User: The target is the ribosome maturation factor RimM from a Dadabacteria bacterium, and the binder is a nanobody.

Target sequence: MALPESAKQSLVLYGKITKRHGLSGEVKMFAFGGHPETLSRVKKVYIEVPDRTEPGKFILSKVRTQKNTAILKLKGVDTPEAADGLRNLNVLVERDDLQPPGEDEYYWSDLIGLQVCTSRGETIGEVRDLIDSGGHDILVIKSSGRGREFLVPFVKRFVTAVDLDGSVITVEPVEGLLE

Starting nanobody: QVQLQESGGGLVQAGGSLRLSCAASGSIDFILIMGWYRQAPGKEREFVAGIRIDGITKYADSVKGRFTISRDNAKNTVYLQMNSLKPEDTAVYYCAVSDNGLGEVDLEDPERYNYWGQGTQVTVSS

Structure prediction before any mutation:
Amino acid sequence: MALPESAKQSLVLYGKITKRHGLSGEVKMFAFGGHPETLSRVKKVYIEVPDRTEPGKFILSKVRTQKNTAILKLKGVDTPEAADGLRNLNVLVERDDLQPPGEDEYYWSDLIGLQVCTSRGETIGEVRDLIDSGGHDILVIKSSGRGREFLVPFVKRFVTAVDLDGSVITVEPVEGLLE
Amino acid sequence: QVQLQESGGGLVQAGGSLRLSCAASGSIDFILIMGWYRQAPGKEREFVAGIRIDGITKYADSVKGRFTISRDNAKNTVYLQMNSLKPEDTAVYYCAVSDNGLGEVDLEDPERYNYWGQGTQVTVSS
């Protein structure tokens, strides 16, 4: 599973507050990676607050998760009005607070920019983006020089190796792929 | 093996509308692109419209603003809504799909499509 782009240093973009929840200042957050349960193990989050150069630190006092969302209680955010003031803001967590990705799971930010080659060593291009196709991520690959675009579903049948240290993804060749 | 079932063709007066459908069945993996081509008598087959799995579309200049391509990924079905039809739109319309699961996506390149329908006749009378 690919994970959304993270902050460059110690903070990782994790989700976005979508709305206030309840009367006591809770907020509802969408988790970009689809794993909001990680927040049950962390003590704090960071929220990108307008008019600040640094994200604001908030202490989590309560977390409830449901599928791809979480309901957060942040210390100091105690009214519906205060919660509503956080709507549409990005939520970040420290990278050290995240579990390592599971086997065969990768952040989207780690996949973007990787070179894509076939198992025969033929270069296809570079991962430019990912598409969520309702159950599988699809790599969007741009070839240099001719503007060719390739789509590769991110499944083991088509993606045989991901080498983050070497900055390369290996895919199965198909007839006509490189002509 | 993929089978394509086209429907919706027929006779219509100029200015009228038709909606074509093409359902893909069989051993289907990821259908990255789906499209429509047409062939009038004595002419070469030409691109009409194409659509990617993520909804990106492309149209031939001759049909822009009049035709709309769409797809239903759950049904593996592609549609062509044809409005403001002209006698010059008279042709056999073919649907086409890719089925390699991965590959280059060039909606206008007929070599990117692996399977082709038998065609449905569209006739536009004046």

Where do they meet?

Advisor: Around the target strand running from Glu149 to Pro153. In the nanobody's CDR3 loop, Gly103 and Val105 form backbone hydrogen bonds with that strand, while Leu102 rests against target Val152, Phe158 and Val174. CDR1 and CDR2 add nonpolar contacts. Binder Asp29, Arg52 and Glu104 form salt bridges with target Arg157, Glu149 and Arg148, respectively.

Numbering is sequential along each chain, with no antibody scheme. All structures and binding outcomes here are computed, and none has experimental support.

User: Each step makes swaps in the best design so far and is compared with it. What does Leu32Lys/Gly101Lys do?

Advisor: It is predicted to be damaging. Lys32 still touches target Leu151, and Lys101 lies against target Phe158, which the glycine only grazed. However, binder Gly103 loses its backbone hydrogen bond. Charges beside nonpolar residues may disturb the fit, though either swap could be responsible.

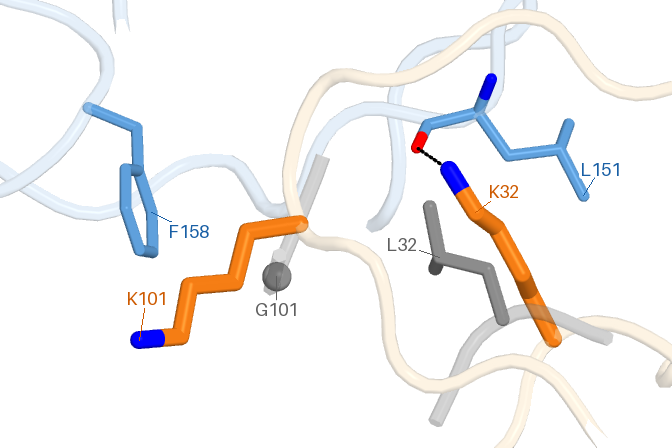
Leu32Lys/Gly101Lys near target Leu151 and Phe158, with old side chains gray, new ones orange and target residues blue. Each close-up shows one of several predicted models, with close polar atoms joined by dashes; the text goes by what most predictions agree on, which may be fewer bonds.

User: And Gly101Asp alone?

Advisor: This is predicted to be severely damaging, leaving no reliable pose. Glycine sits close to target Pro153 and Phe158, where a carboxylate may be unwelcome. The loop may also need glycine's flexibility.

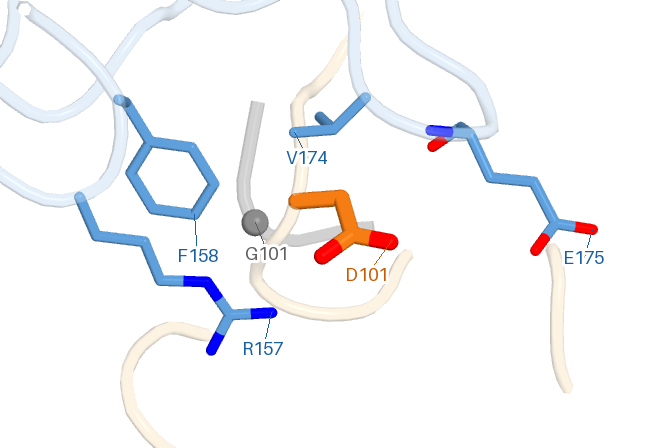
Gly101Asp with target Arg157, Phe158, Val174 and Glu175.

User: How about Gly101Met/Val105Phe?

Advisor: The pair is predicted to be damaging. The pose shifts, and Met101 takes over contacts with target Phe158 and Val174 as binder Leu102 loses them. Phe105 makes no lasting contact, and binder Gly103 now pairs with target Glu149 in place of Val105. The loop appears to slip along the strand.

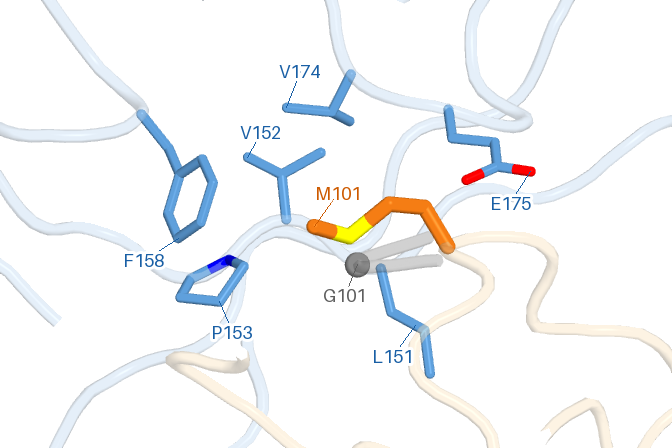
Gly101Met with target Leu151, Pro153, Phe158 and Val174, the old binder overlaid on the new pose.

User: What happens with Gly103Ser/Arg112Tyr?

Advisor: That too is predicted to be damaging. Where Gly103 bonded to the backbone of target Leu151, Ser103 bonds to that of Glu149, and binder Leu102 lets go of target Phe158 and Val174. Tyr112 adds a hydrogen bond to the backbone of target Glu179, apparently too little to offset the altered pairing.

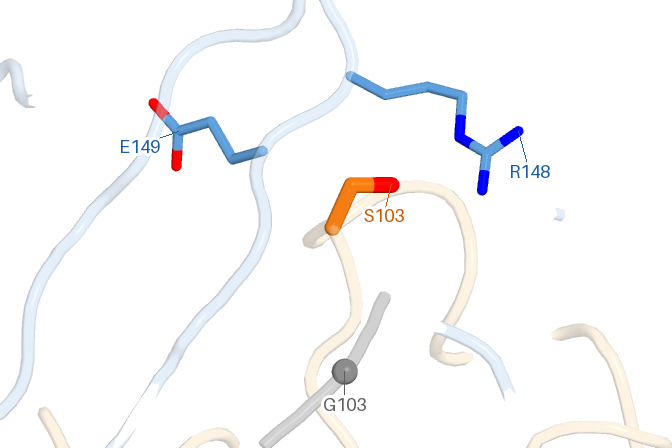
Gly103Ser with target Arg148 and Glu149, the old binder overlaid on the new pose.

User: What about Phe30Asn/Arg52Asn?

Advisor: The swaps are predicted to be highly damaging, and no convincing complex forms. They remove both the ring that covered target His136, Pro153 and Phe158 and the charge that paired with target Glu149. A short amide is a poor substitute for either.

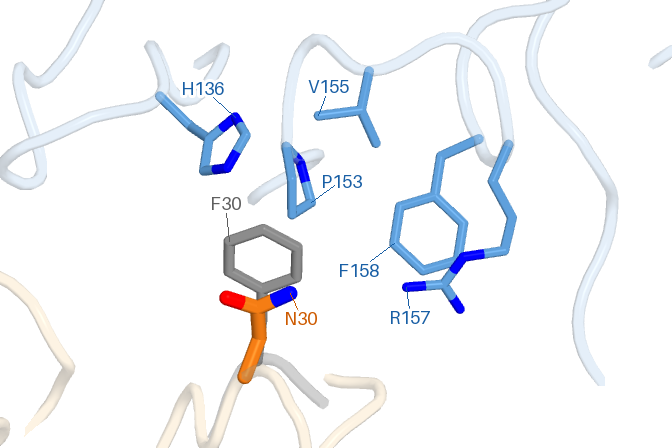
Phe30Asn with target His136, Pro153 and Phe158, overlaid on the earlier design's pose.

User: And Phe30Leu/Leu102Trp?

Advisor: This combination is predicted to be advantageous and becomes the best design so far. Leu30, in CDR1, keeps target His136 and Pro153 but gives up Phe158. Trp102 retains the old leucine's partners and extends to target Ile124, Val171, Glu172 and Leu177, also hydrogen bonding to the Glu172 backbone.

A broad indole ring with an NH donor suits a nonpolar pocket that offers a backbone carbonyl. It is the likelier source of the gain, although the swaps are not separated.

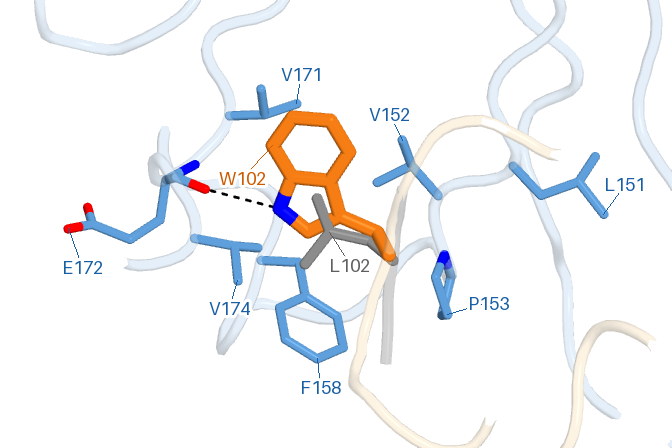
Leu102Trp with target Val152, Phe158, Val171, Glu172 and Val174.

User: From that design, what does Asp29Gln/Arg52Lys do?

Advisor: It is predicted to be very damaging, with no dependable pose. Gln29 lacks the charge that paired with target Arg157. Lys52 stays positive but lacks arginine's reach and flat, forked tip, which may matter for bridging to target Glu149 while lying against Leu151.

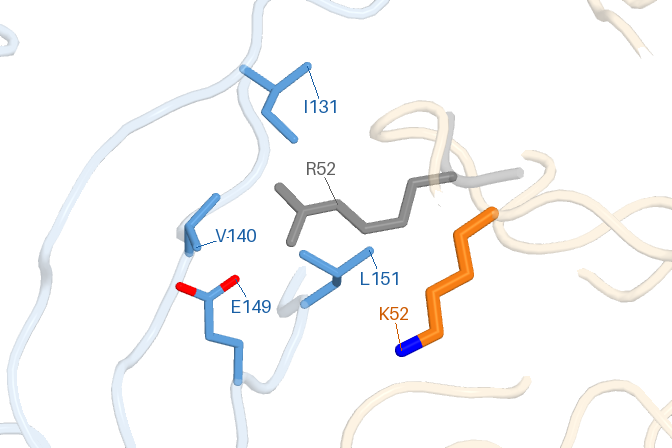
Arg52Lys with target Ile131, Val140, Glu149 and Leu151.

User: How does Leu32Phe fare?

Advisor: On its own, it is predicted to be severely damaging. Leucine sits against target Leu151, whereas the phenylalanine variant finds no settled pose. A rigid ring may be too bulky there.

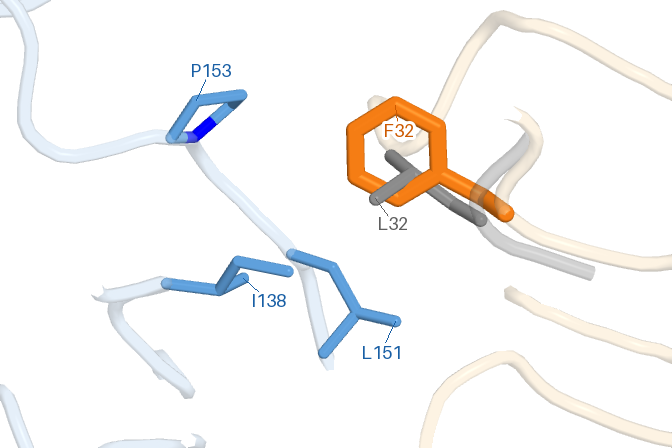
Leu32Phe with target Ile138, Leu151 and Pro153.

User: And Leu32Asn/Asn100Thr?

Advisor: These are predicted to be highly damaging, and the binder cannot be placed reliably. Asn32 brings a polar group to a nonpolar contact with target Leu151. Asn100 only brushed target Val174, but replacing it could alter the shape of CDR3.

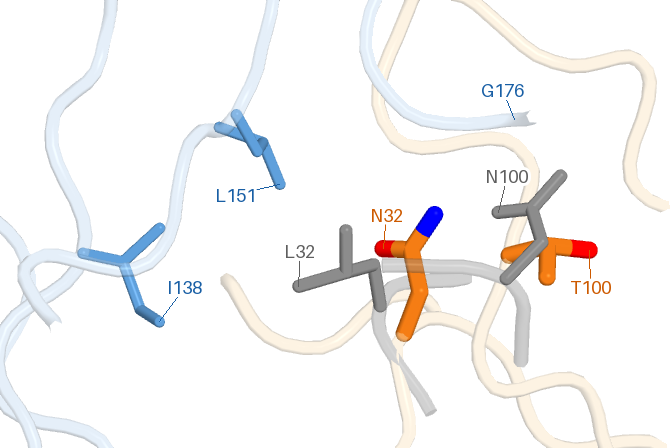
Leu32Asn/Asn100Thr with target Ile138, Leu151 and Gly176.

User: What about Leu32Ala?

Advisor: Alanine is also predicted to be severely damaging, again without a credible pose. It probably falls short of target Leu151. Taken with the phenylalanine result, this suggests that size matters here as well as nonpolar character.

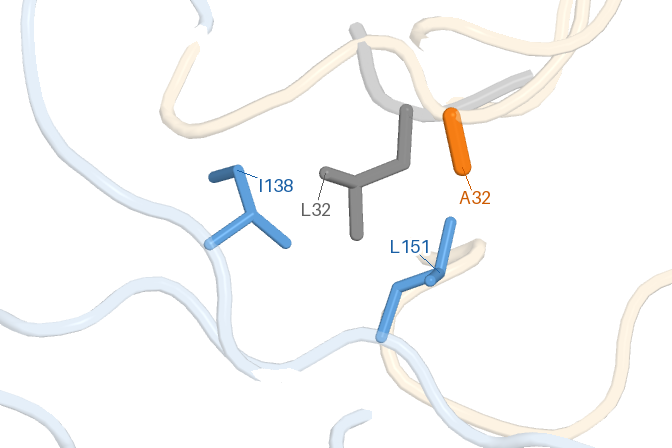
Leu32Ala with target Ile138 and Leu151.

User: What comes of Leu30Phe/Arg52Tyr?

Advisor: The change is predicted to be very damaging, and no clear pose emerges. Tyrosine cannot form a salt bridge with target Glu149. Since the starting design accommodates Phe30, Arg52Tyr is the stronger suspect, though Phe30 might fit differently alongside binder Trp102.

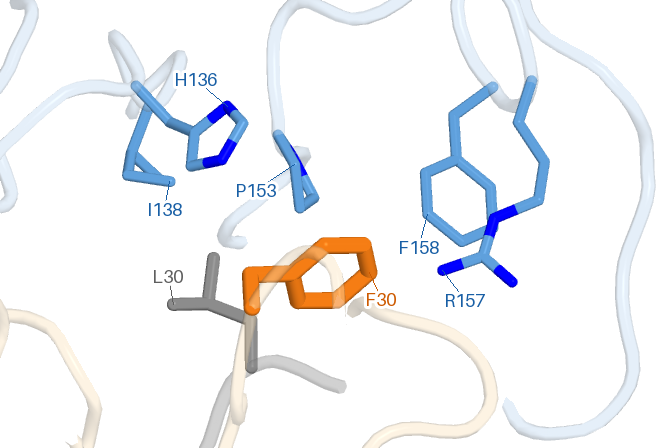
Leu30Phe with target His136, Ile138, Pro153 and Phe158.

User: And Gly101Phe?

Advisor: It is predicted to be severely damaging, with no trustworthy placement, even though nearby target Pro153 and Phe158 are nonpolar. Every replacement of Gly101 has accompanied a setback regardless of chemistry, which points to limited room or a backbone shape that favors glycine.

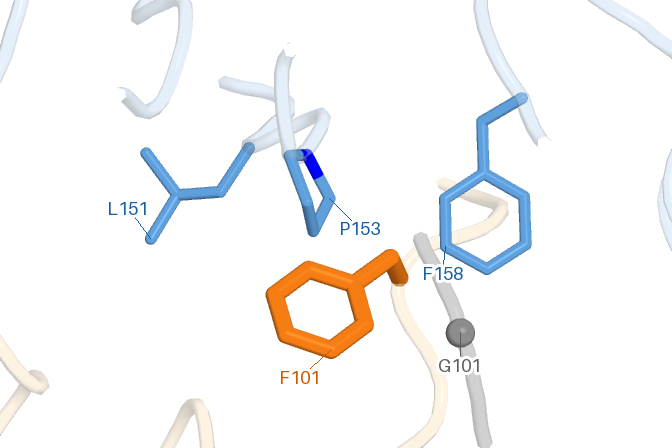
Gly101Phe with target Leu151, Pro153 and Phe158, overlaid on the earlier design's pose.

User: How about Asp54Trp/Trp102Met?

Advisor: Together they are predicted to be highly damaging and yield no convincing complex. Methionine lacks both the indole's breadth and its hydrogen bond to target Glu172. Meanwhile, Trp54 adds bulk where a small CDR2 residue touched target Ile131. Either could explain the result.

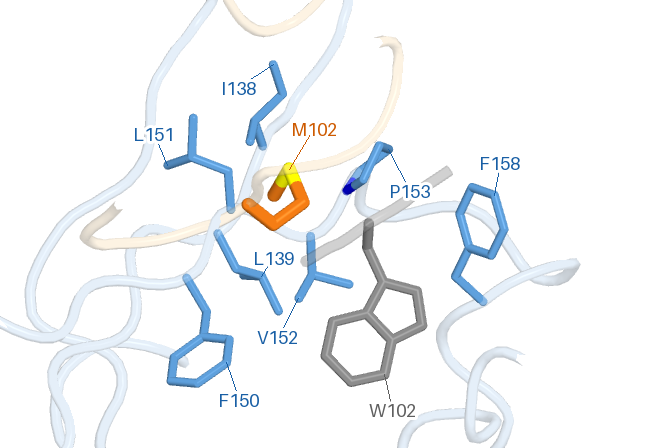
Trp102Met with target Phe150, Val152 and Phe158, overlaid on the earlier design's pose.

User: What does Asn100Gly do?

Advisor: This swap is predicted to be advantageous and is carried forward. Asparagine grazed target Val174, and glycine merely grazes Leu177. Elsewhere, binder Leu32 gains target Pro153, binder Trp102 trades target Leu177 for Leu178, and binder Arg52 leaves target Leu151. Those small changes do not clearly explain the gain; added flexibility may help CDR3 settle.

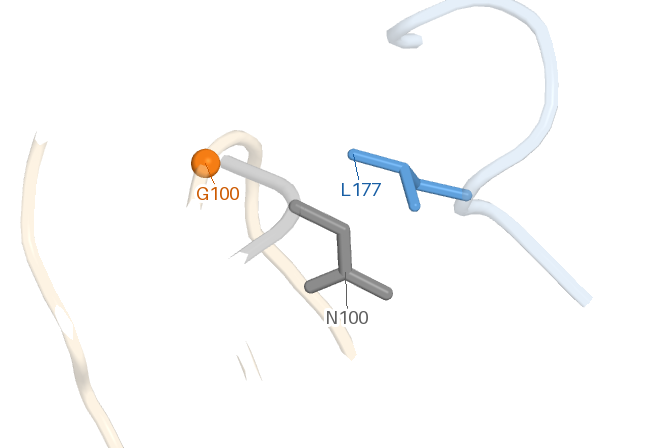
Asn100Gly with target Leu177.

User: With Gly100 in place, what about Val105Asn?

Advisor: It is predicted to be severely damaging. Asn105 keeps valine's backbone bond to target Glu149 and adds another hydrogen bond to that residue. But binder Arg52 loses its salt bridge to the same glutamate, and binder Leu32 loses target Leu151. The amide may compete with the arginine, so an added hydrogen bond can cost more than it brings.

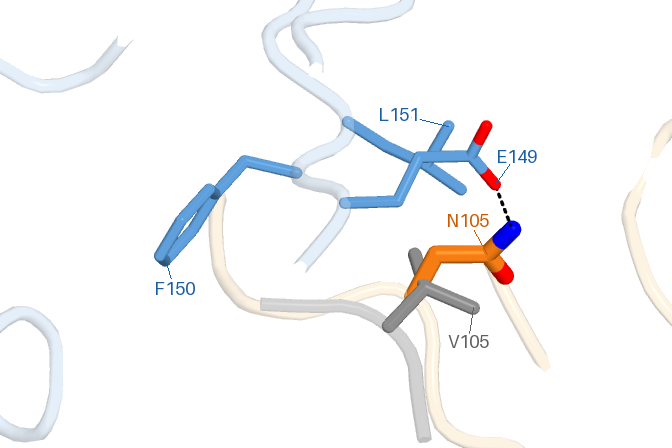
Val105Asn with target Glu149, Phe150 and Leu151.

User: And Ile53Leu/Gly103Trp?

Advisor: The pair is predicted to be very damaging. Leu53 only skims target Ser133 and Ile138, where isoleucine sat snugly. Trp103 keeps the backbone bond to target Leu151 and spreads over Val152, Phe158, Val171 and Leu178, all partners of binder Trp102. That tryptophan loses target Ile124, and CDR1 sheds contacts too. The rings may compete for one pocket, though the weaker CDR2 packing could also contribute.

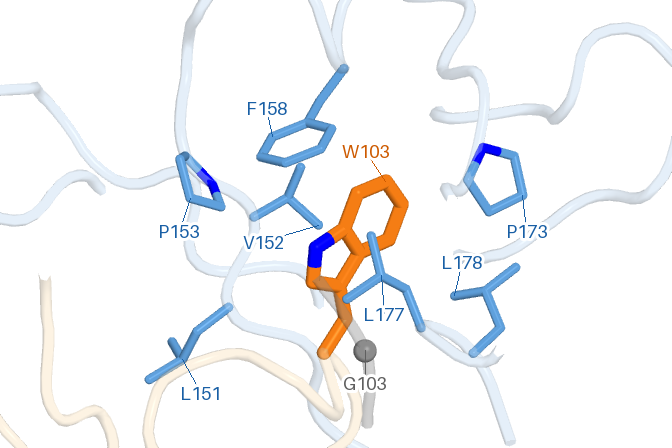
Gly103Trp with target Leu151, Val152, Phe158 and Leu178.

User: What happens with Leu32Phe/Asn114Ser?

Advisor: This is predicted to be highly damaging, leaving the pose unresolved. Leu32 was touching target Leu151 and Pro153, while Asn114 had no persistent contact. Leu32Phe alone gave the same outcome earlier, so the ring is the probable cause.

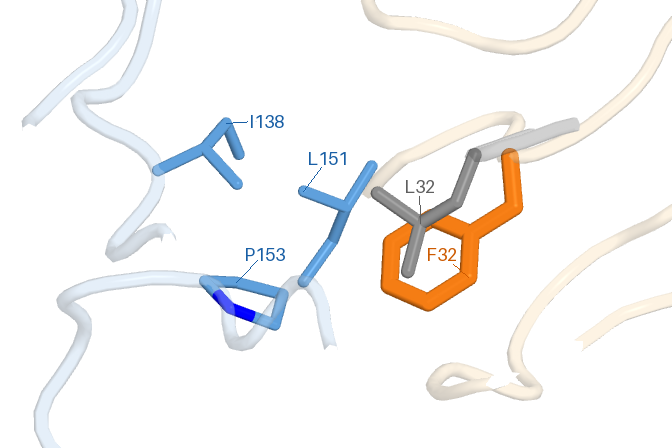
Leu32Phe with target Ile138, Leu151 and Pro153.

User: And Gly103Leu/Pro110Glu?

Advisor: These swaps are predicted to be advantageous and are kept. Leu103 preserves the backbone bond to target Leu151 without adding steady side-chain packing, and position 110 makes no lasting contact before or after. Binder Gly100 gains a backbone hydrogen bond to target Arg157, and binder Trp102 now reaches target Phe150. The benefit seems indirect, perhaps through loop shape, and cannot be assigned to either swap.

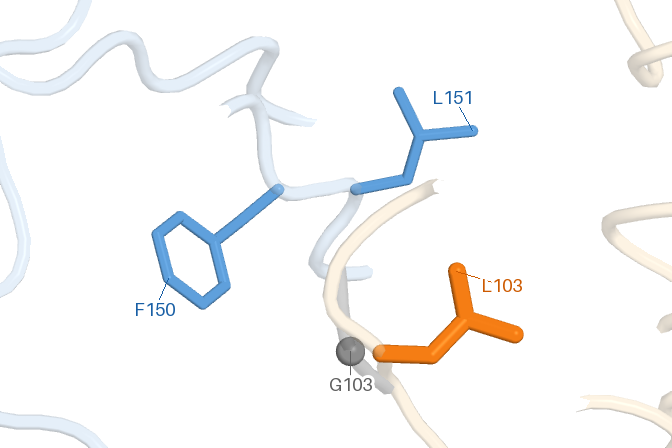
Gly103Leu with target Phe150 and Leu151.

User: Which design comes out best overall?

Advisor: The one carrying Phe30Leu/Asn100Gly/Leu102Trp/Gly103Leu/Pro110Glu. Its modelled interface is confident, and the changes are predicted to be strongly advantageous relative to the start.

Final nanobody: QVQLQESGGGLVQAGGSLRLSCAASGSIDLILIMGWYRQAPGKEREFVAGIRIDGITKYADSVKGRFTISRDNAKNTVYLQMNSLKPEDTAVYYCAVSDGGWLEVDLEDEERYNYWGQGTQVTVSS

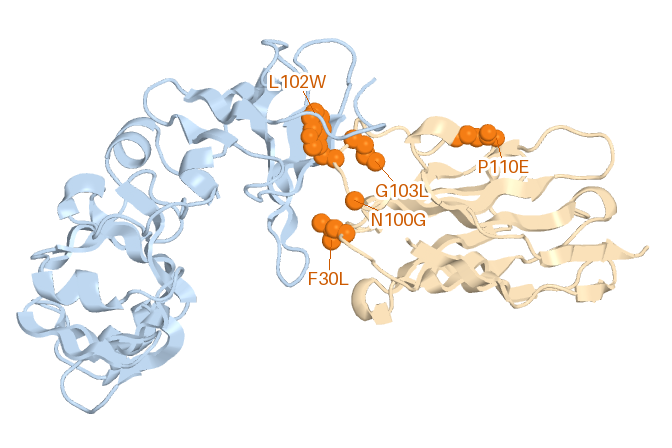
The final complex, with the target pale blue, the binder pale orange and side chains that differ from the start as orange spheres.

User: So what does this target want from a binder?

Advisor: The predictions favor a CDR3 that pairs with the target strand, binder 103 against Leu151 and binder 105 against Glu149. Beside that pairing, they favor tryptophan at binder 102, filling the pocket around target Ile124, Val152, Phe158 and Val171 and bonding to the Glu172 backbone. Glycine is preferred at binder 100 and 101, valine at 105, and leucine is accommodated at 103.

Around this core, the favored design has medium-sized aliphatic residues at binder 30, 32 and 53, covering target Ile138, Leu151 and Pro153. Binder Arg52, Asp29 and Glu104 meet the opposite charges of target Glu149, Arg157 and Arg148, although Glu104 is never varied and the others change only in pairs of swaps.

The predictions argue against resizing binder Leu32 or making it polar, adding a side chain at 101, replacing Arg52, placing an amide at 105, or crowding Trp102 with a second large ring. New contacts appear worthwhile only when the strand pairing, pocket and salt bridges survive.